The target is a HIRAN domain-containing protein from Adlercreutzia: MANAPKSIRVVENTTVAGTRHVPAMAAIAEGYGKGDRLSLVRDAANPHDGWAVEVRDGADRRIGYVSCECNEFVARLIDGGKSVEGRLTDKEQIGSWTRLVMEVVLND

The starting design is an 89-residue minibinder: NNDADINPDAPPTSRQVLDLQSGVIEFKRKQGLDSIDSKNLAKFVKLAKKEPKYQRVFKKLLRAARKGKLTNSHMAEMARLVREAEAAQ

In silico complex, binder last:
């Protein structure tokens, strides 16, 4: 049984938190597609949540945060030097809310 | 040698939580799986931070994780404890 390192989903399904606070989010999201890579950037100095992890799109624009239901898990991987990223799995416009759902993938 | 500093009656440290997380990930990779149930693991960590009865199980899982010896039985025990804790709420 050979066990070469490969990608593994460490969070299968999570909503990107805080997209309501991103100016013009609906217009920006029109260019997003399922499978798009999202960058996960540690925000360790966040005064409201010590486990904060920013979610950024391909233009390096912050579009929200990893949900507090799983951000500690993700933050610990980042703090431990692991390579993680988000991948967009769903996009839905619900009234004025742009709902973005992603999975978190560990590559190393 | 991280095993020398394990106190079975103390709350998990941040490093210990990271080591358990990493061990679970490696266990799933060895099985050829491409995903883990991070929500159950996160819930179990929260229980172990709050209640002494889960700390001993956490340390058992941690020792196995650090040695690369996690088993399906370890994972089932963790999942059962989370289900029981949720049912008691």
């Amino acid at each position: 049984m050979a066990n070469a390192p490969k990608s593994i989903r460490v969070v299968e399904n999570t909503t990107v938190a805080g997209t309501r606070h991103v100016p013009a989010m609906a217009a920006i999201a029109e260019g997003y597609g399922k499978g798009d890579r999202l960058s996960l950037v540690r925000d360790a100095a966040n005064p409201h949540d010590g486990w904060a992890v920013e979610v950024r799109d391909g233009a390096d624009r912050r579009i929200g945060y990893v949900s507090c239901e799983c951000n500690e898990f993700v933050a610990r991987l980042i703090d431990g030097g692991k390579s993680v990223e988000g991948r967009l799995t769903d996009k839905e416009q619900i009234g004025s809310w742009t709902r973005l759902v992603m999975e978190v993938v560990l590559n190393d | 040698n991280n095993d020398a500093d394990i106190n079975p009656d103390a709350p998990p440290t941040s490093r210990q939580v990271l080591d358990l997380q990493s061990g679970v990930i490696e266990f799933k990779r060895k099985q050829g799986l491409d995903s883990i149930d991070s929500k159950n693991l996160a819930k179990f960590v929260k229980l172990a931070k709050k209640e002494p009865k889960y700390q001993r199980v956490f340390k058992k899982l941690l020792r196995a994780a650090r040695k690369g010896k996690l088993t399906n039985s370890h994972m089932a025990e963790m999942a059962r404890l989370v289900r029981e804790a949720e049912a008691a709420q």

The site combines target strand residues I8, R9, V10 and L106 with helical residues E72, F73, R76 and L77, forming a hydrophobic patch with charged edges. The binder covers it with its first two helices and the loop between them. All structures and binding outcomes here are computed, with no measurements behind them.

Each variant changes the binder and is compared with the template, meaning the best design so far.

Q: What is the expected effect of I25M, G32Y and K39R on the starting design?

A: Binding is likely impaired. In the first helix, I25 rests against target V10, L77 and L106, while G32 in the loop has no steady partner and K39 in the second helix only grazes target N13. The variant cannot be placed reliably. Disturbed packing at position 25 is a plausible cause, but the changes are not separated, and none is kept.

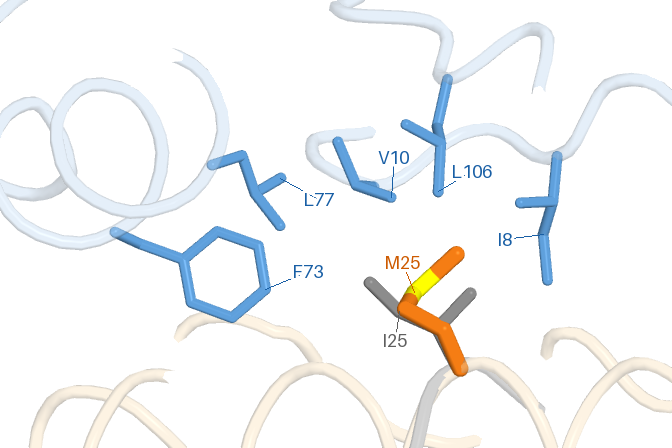
I25M overlaid on the template's pose, with the old side chain in gray, the new in orange, and target I8, V10, F73, L77 and L106 in blue. Only one of the repeated predictions is pictured each time, with dashes for its possible hydrogen bonds; some don't hold up in repeat predictions, and the text doesn't count them.

Q: If V17F and Q21R go into the binder, is the complex more or less stable?

A: Less stable, by prediction. Both first-helix residues lean on target R76, and Q21 also touches target F73 and hydrogen-bonds to its backbone. No dependable pose emerges. Phenylalanine may crowd the site, and the new arginine may be repelled by target R76. The template stands.

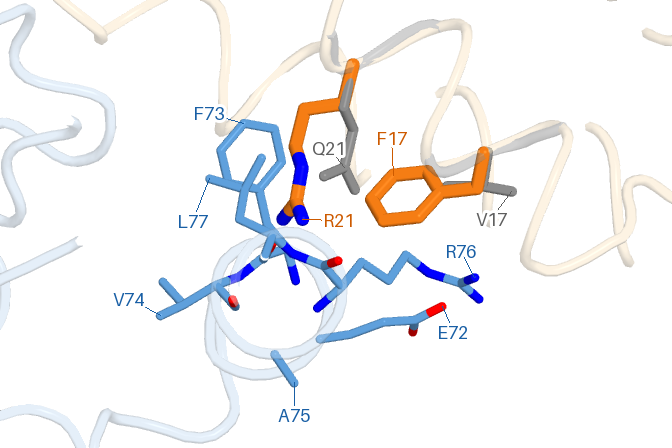
V17F and Q21R overlaid on the template's pose, near target F73, R76 and L77.

Q: Does the R29H version bind better than the template?

A: No, predicted binding declines. From the first helix, R29 lies against target I8 and hydrogen-bonds to the backbone of target K6 and D108. Histidine is probably too short to do the same, although the variant's placement is too uncertain to show this. Arginine stays.

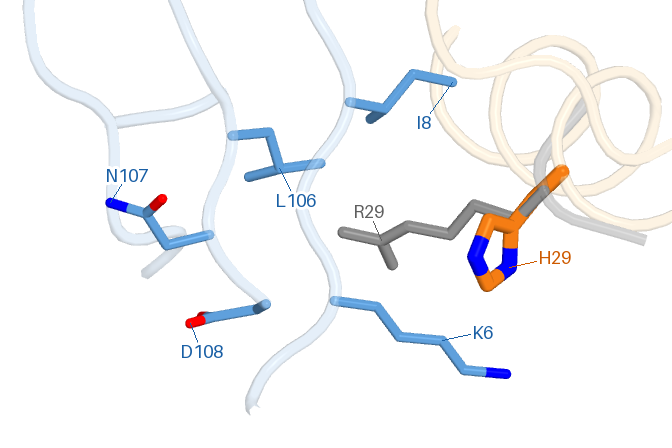
R29H with target K6, I8 and D108.

Q: How is R29K expected to compare with the template?

A: Binding is likely comparable. Lysine keeps the contact with target I8 and the hydrogen bond to the target D108 backbone, giving up the one to target K6. Taken with histidine, this suggests that reach and a positively charged tip matter more than arginine itself. With no gain, the template keeps R29.

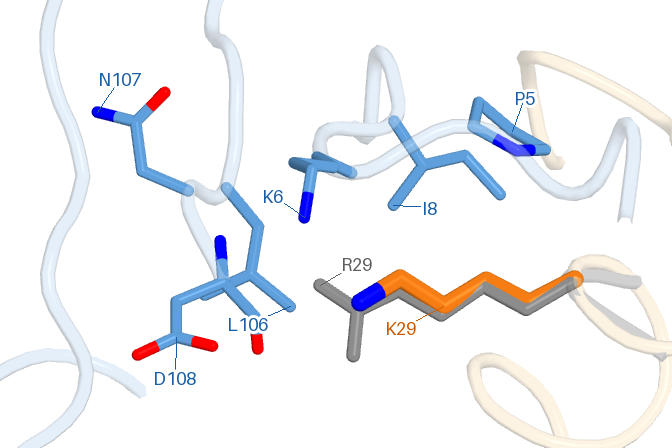
R29K with target K6, I8 and D108.

Q: Would K28A make the complex more or less stable?

A: More stable, in the model. This first-helix position only brushes target I8, as either lysine or alanine, and elsewhere the backbone of binder S14 loses a hydrogen bond to target R76. The contacts do not explain the gain, though alanine's preference for helices may contribute. K28A enters the template.

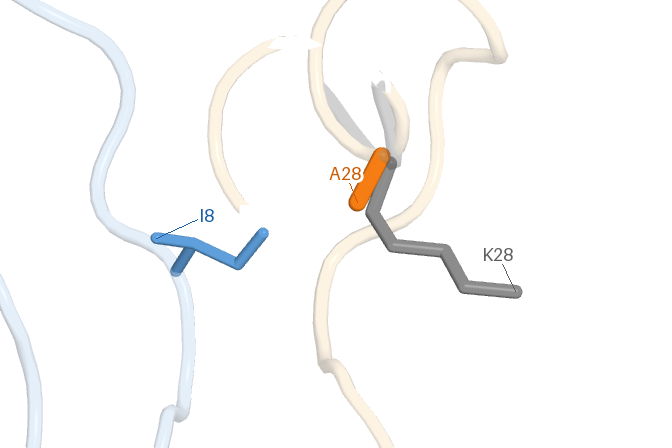
K28A beside target I8.

Q: Does I25Y improve on the template's binding?

A: No, binding is predicted to weaken. Tyrosine meets the same target residues as isoleucine: V10, L77 and L106. Around it, binder V17, A42 and V45 gain contact with target F73 while I36 and S38 lose it, and Q21 leaves target R76. The larger ring seems to push the interface into a poorer fit, so I25 remains.

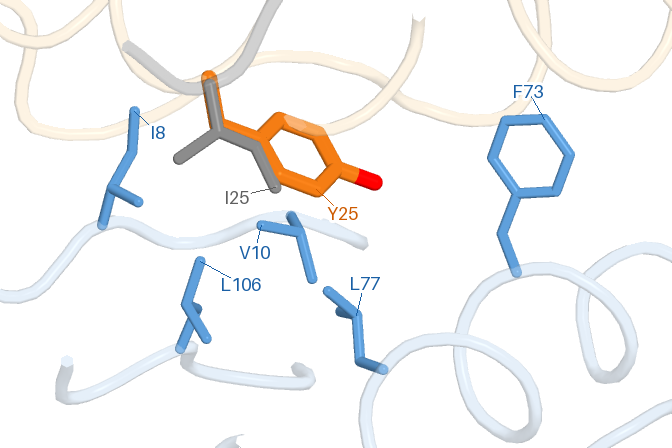
I25Y among target V10, F73, L77 and L106.

Q: What binding outcome is expected from Q21M with I36E?

A: Likely a severe loss. In the template, Q21 touches target F73 and R76, while loop residue I36 nestles among target I8, V10 and F73 and pairs its backbone with target R9. The variant has no trustworthy pose. Burying a glutamate in that greasy patch is the likelier problem, though methionine may share the blame. Both are dropped.

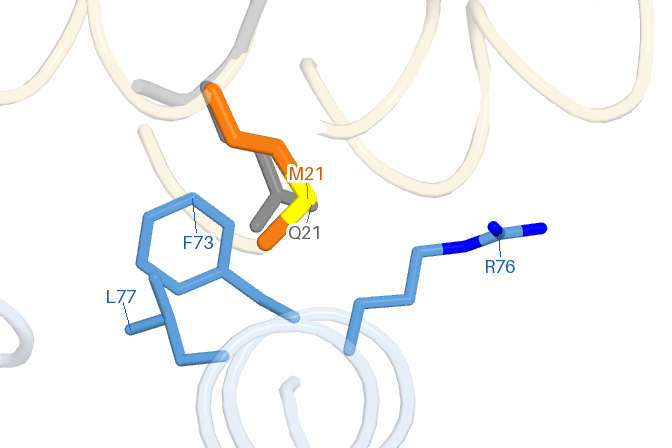
Q21M with target F73, R76 and L77.

Q: With S14Q, L18P and L41R in the binder, is the complex more or less stable?

A: Far less stable, as modelled. In the first helix, S14 hydrogen-bonds to target R76 and L18 rests against it; in the second, L41 meets target F73. The new contacts cannot be established. Proline could break the first helix, and arginine would bring charge to a hydrophobic surface. The template is unchanged.

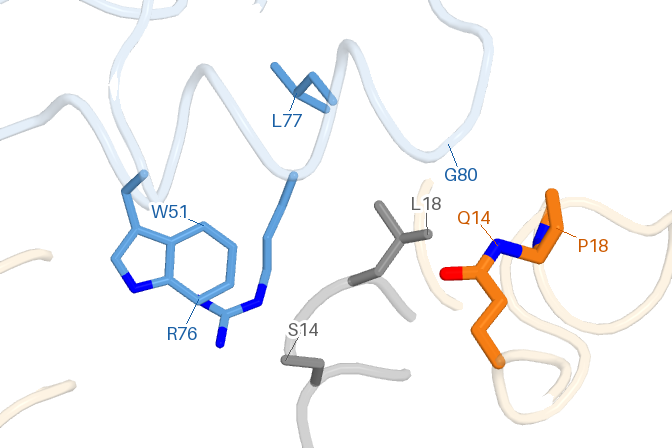
S14Q and L18P overlaid on the template's pose, near target W51, R76, L77 and G80.

Q: Compared with the template, does the version with V17I and Q21V bind better?

A: Yes, predicted binding improves. I17 keeps valine's contact with target R76. V21 still touches target F73, but gives up glutamine's hydrogen bond and its contact with target R76. Nearby, binder L18 shifts from target R76 to G80, and I25 trades target L77 for I8. Compact hydrophobic side chains appear to suit this face of the helix, and both changes are carried forward.

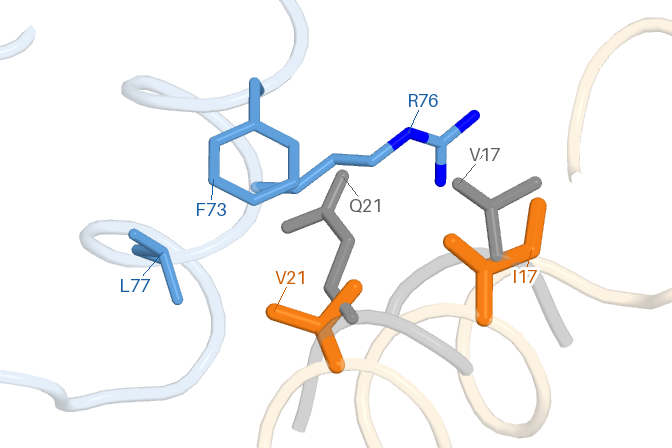
V17I and Q21V with target F73, R76 and L77.

Q: What is L41P expected to do to binding?

A: It likely impairs it greatly. Leucine sits against target F73, whereas the proline variant finds no convincing placement. Proline lacks the backbone NH that a helix uses for hydrogen bonding, so the damage may extend to the shape of the second helix. L41 stays.

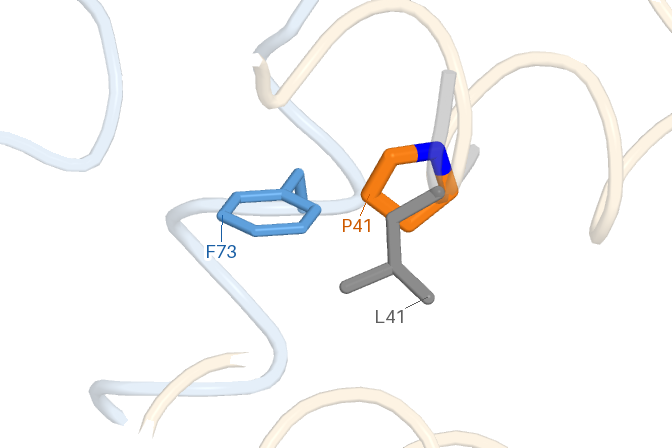
L41P beside target F73.

Q: If S14E goes in, does the complex gain or lose stability?

A: It is predicted to gain. Serine's hydrogen bond to target R76 becomes a salt bridge, a natural pairing for arginine. That apparently outweighs losses elsewhere, as binder I36 leaves target F73 and binder K49 loses its salt bridge to target E72. E14 joins the template.

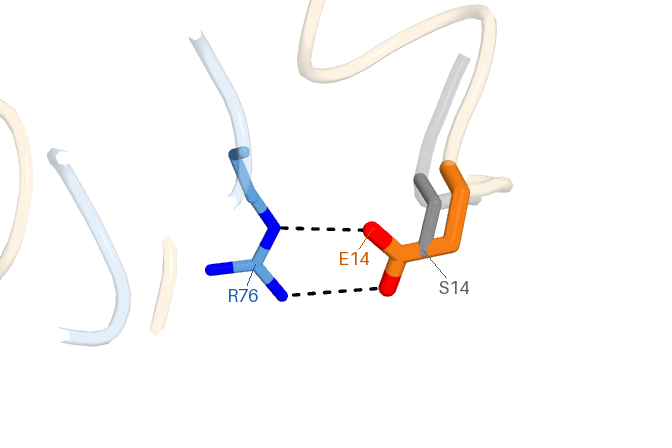
S14E beside target R76.

Q: Does V21Q give better binding than the template?

A: No, computed binding declines. Glutamine touches target R76 as well as F73. Binder S35 picks up target E12 and I36 regains target F73, while L18 leaves target G80. Added contacts need not help: partly burying a polar amide may cost more than it returns. This reversal isolates position 21 and supports keeping valine.

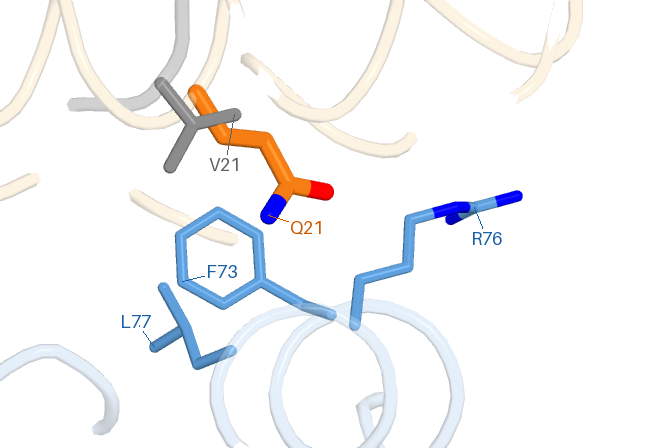
V21Q with target F73, R76 and L77.

Q: How are E14P and L41P together expected to fare?

A: Binding is likely much weaker. The changes remove the glutamate that pairs with target R76 and the leucine that meets target F73, leaving no reliable pose. L41P is already very damaging alone, so this says little about proline at position 14. Neither is adopted.

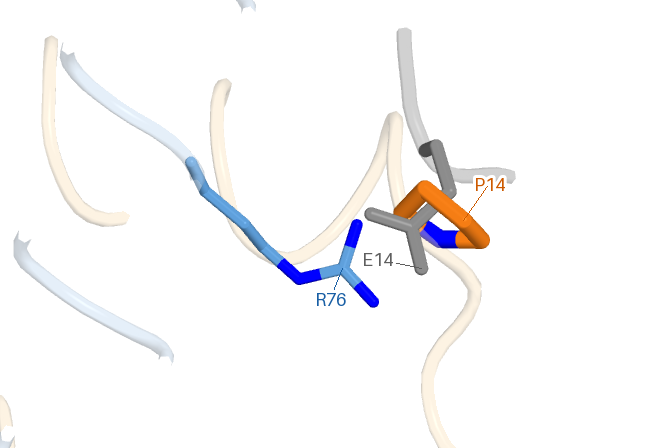
E14P beside target R76.

Q: Would E14D and A42V leave the complex more or less stable?

A: About equally stable, by prediction. Aspartate preserves the salt bridge to target R76. In the second helix, V42 presses on target F73, which alanine hardly reaches, while L41 loses its contact there. Binder I25 gains target V10, and K49 pairs with target E72 again. The changes may each be neutral or may offset one another, and the template stays as it is.

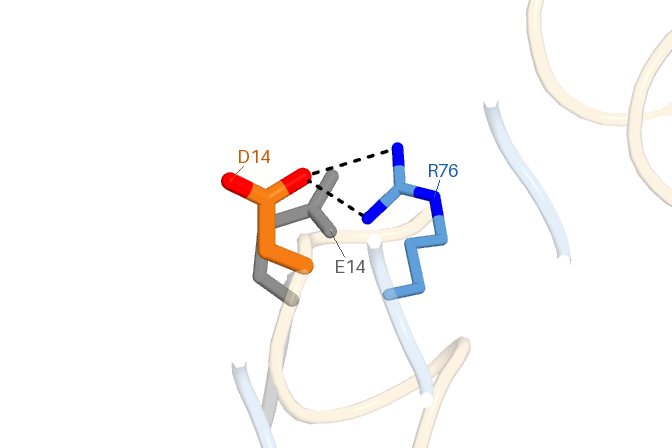
E14D beside target R76.

Q: Is binding improved in the version with E14Y and G32D?

A: No, predicted binding falls sharply. Tyrosine only skims target R76, so that salt bridge disappears. In the loop, D32 forms a salt bridge with target K6, which glycine merely grazes, but binder D34 loses its own with target R9. The new pair evidently does not compensate, though either change could drive the loss. Both are discarded.

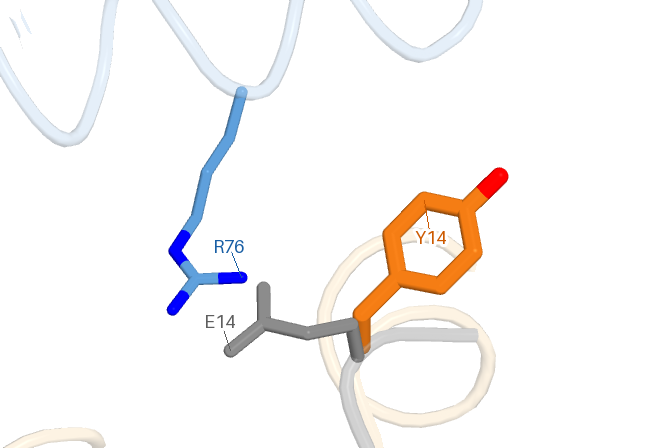
E14Y beside target R76.

Q: What is the expected outcome of I36W?

A: Binding is likely badly impaired. I36 fits against target I8 and V10 while its backbone hydrogen-bonds to that of target R9. With tryptophan, the binding arrangement is unresolved. Hydrophobicity alone seems insufficient here, perhaps because so large a ring pries the loop away from the target strand. Isoleucine is retained.

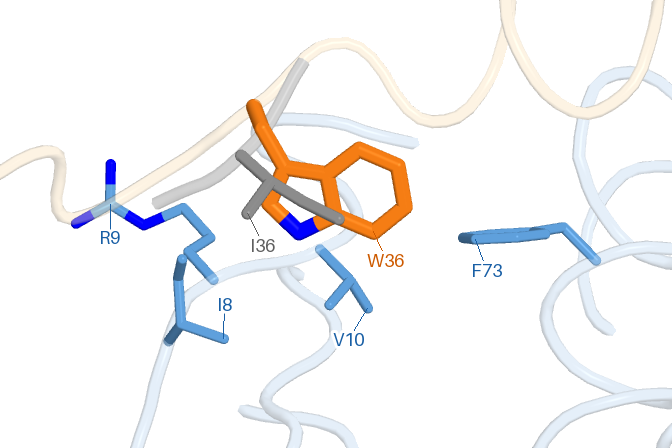
I36W among target I8, R9, V10 and F73.

Q: If the binder takes L41K, is the complex more or less stable?

A: Much less stable, according to the prediction. Leucine lies against target F73, and the lysine variant cannot be positioned with confidence. Lysine is comfortable in helices, so the likelier cost is a charge in hydrophobic surroundings, whether at the interface or within the binder. The template keeps L41.

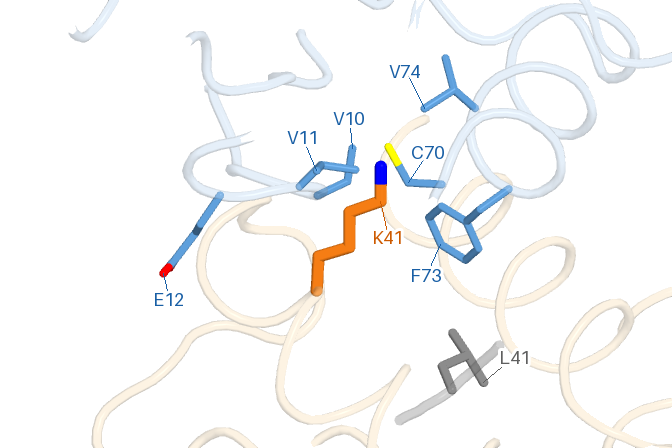
L41K overlaid on the template's pose, near target V10, C70 and F73.

Q: Does the version with E14S, S22L and A42I bind better than the template?

A: Yes, predicted binding improves greatly. I42 reaches target C70 and F73, where alanine only brushes F73. In the first helix, L22 lies against target K82, which serine scarcely touches. S14 hydrogen-bonds to target R76 in place of the salt bridge. Binder I25 gains target V10 and K49 regains its salt bridge with target E72, while L41 leaves target F73. The added hydrophobic packing plausibly drives the gain, but no change is isolated. All three enter the template.

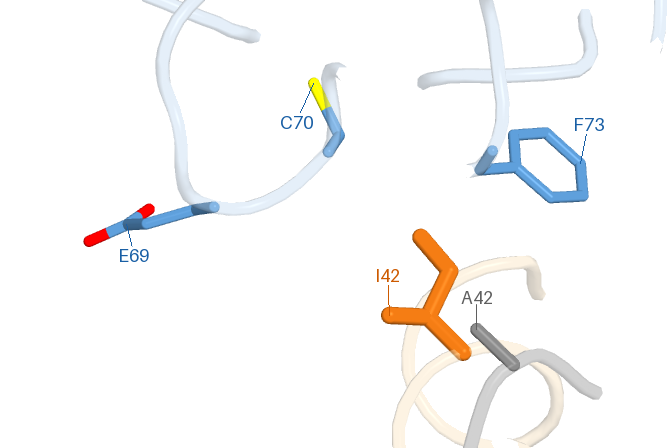
A42I with target E69, C70 and F73.

Q: What should we expect from I17V, D34K and S38V?

A: Likely a large drop in binding. V17 still meets target R76, and K34 keeps the loop's backbone bond to target R9. In the second helix, V38 touches target V10 and F73 but cannot make serine's hydrogen bond to the V10 backbone. Binder S14 loses target R76 and I36 loses target I8, although S35 gains a hydrogen bond to target E12. The missing hydroxyl and a positive charge near target R9 are both suspects. None of the changes is kept.

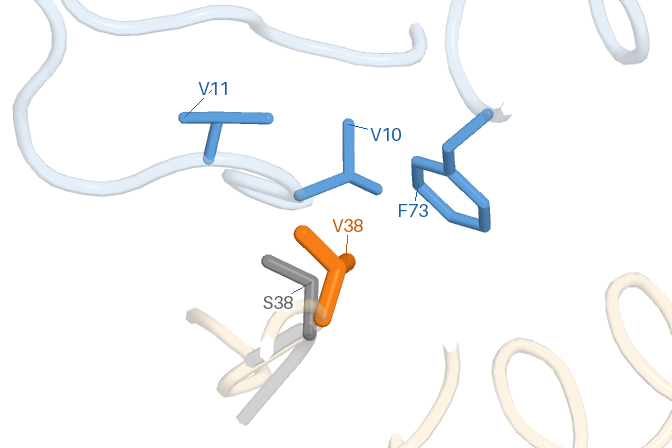
S38V with target V10, V11 and F73.

The best design overall carries V17I, Q21V, S22L, K28A and A42I, and is predicted to bind far better than the start: NNDADINPDAPPTSRQILDLVLGVIEFARKQGLDSIDSKNLIKFVKLAKKEPKYQRVFKKLLRAARKGKLTNSHMAEMARLVREAEAAQ

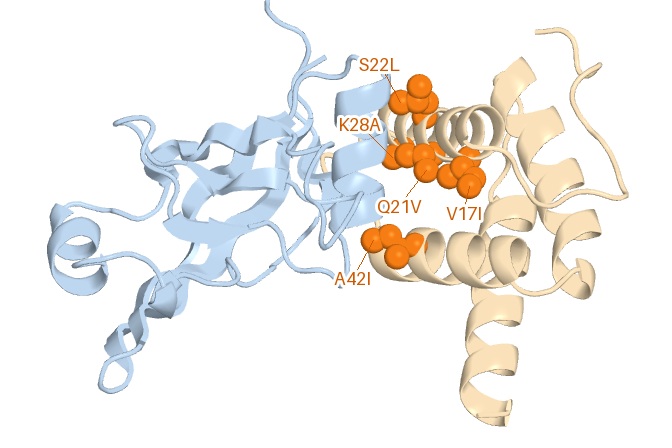
The final complex, with the target in pale blue, the binder in pale orange, and side chains that differ from the start as orange spheres.

For this target, the predictions favor aliphatic side chains of the right size over the hydrophobic patch. Binder V21 and I42 cover target F73, I25 meets target V10 and L106, and I36 sits against target I8 and V10. At the margins, I17 and L22 rest on target R76 and K82. Leucine remains the choice at binder position 41, even though it no longer packs against target F73, and alanine is preferred to lysine at 28.

Around that core, the favored design uses polar contacts. Binder D34 and I36 pair with the backbone of target R9, S38 hydrogen-bonds to the backbone of target V10, and K49 pairs with target E72. Binder position 29 suits a long, positive side chain that reaches the target D108 backbone. Position 14 suits a partner for target R76: glutamate beats serine in the direct comparison, though serine serves in the best design.

The predictions argue against large aromatics at binder positions 25 and 36, histidine at 29, and proline or positive charge at 41. Variants with several changes also suggest caution, less firmly, about proline in the first helix, tyrosine at 14, charge at 21 or 36, lysine at 34, and losing the hydroxyl at 38.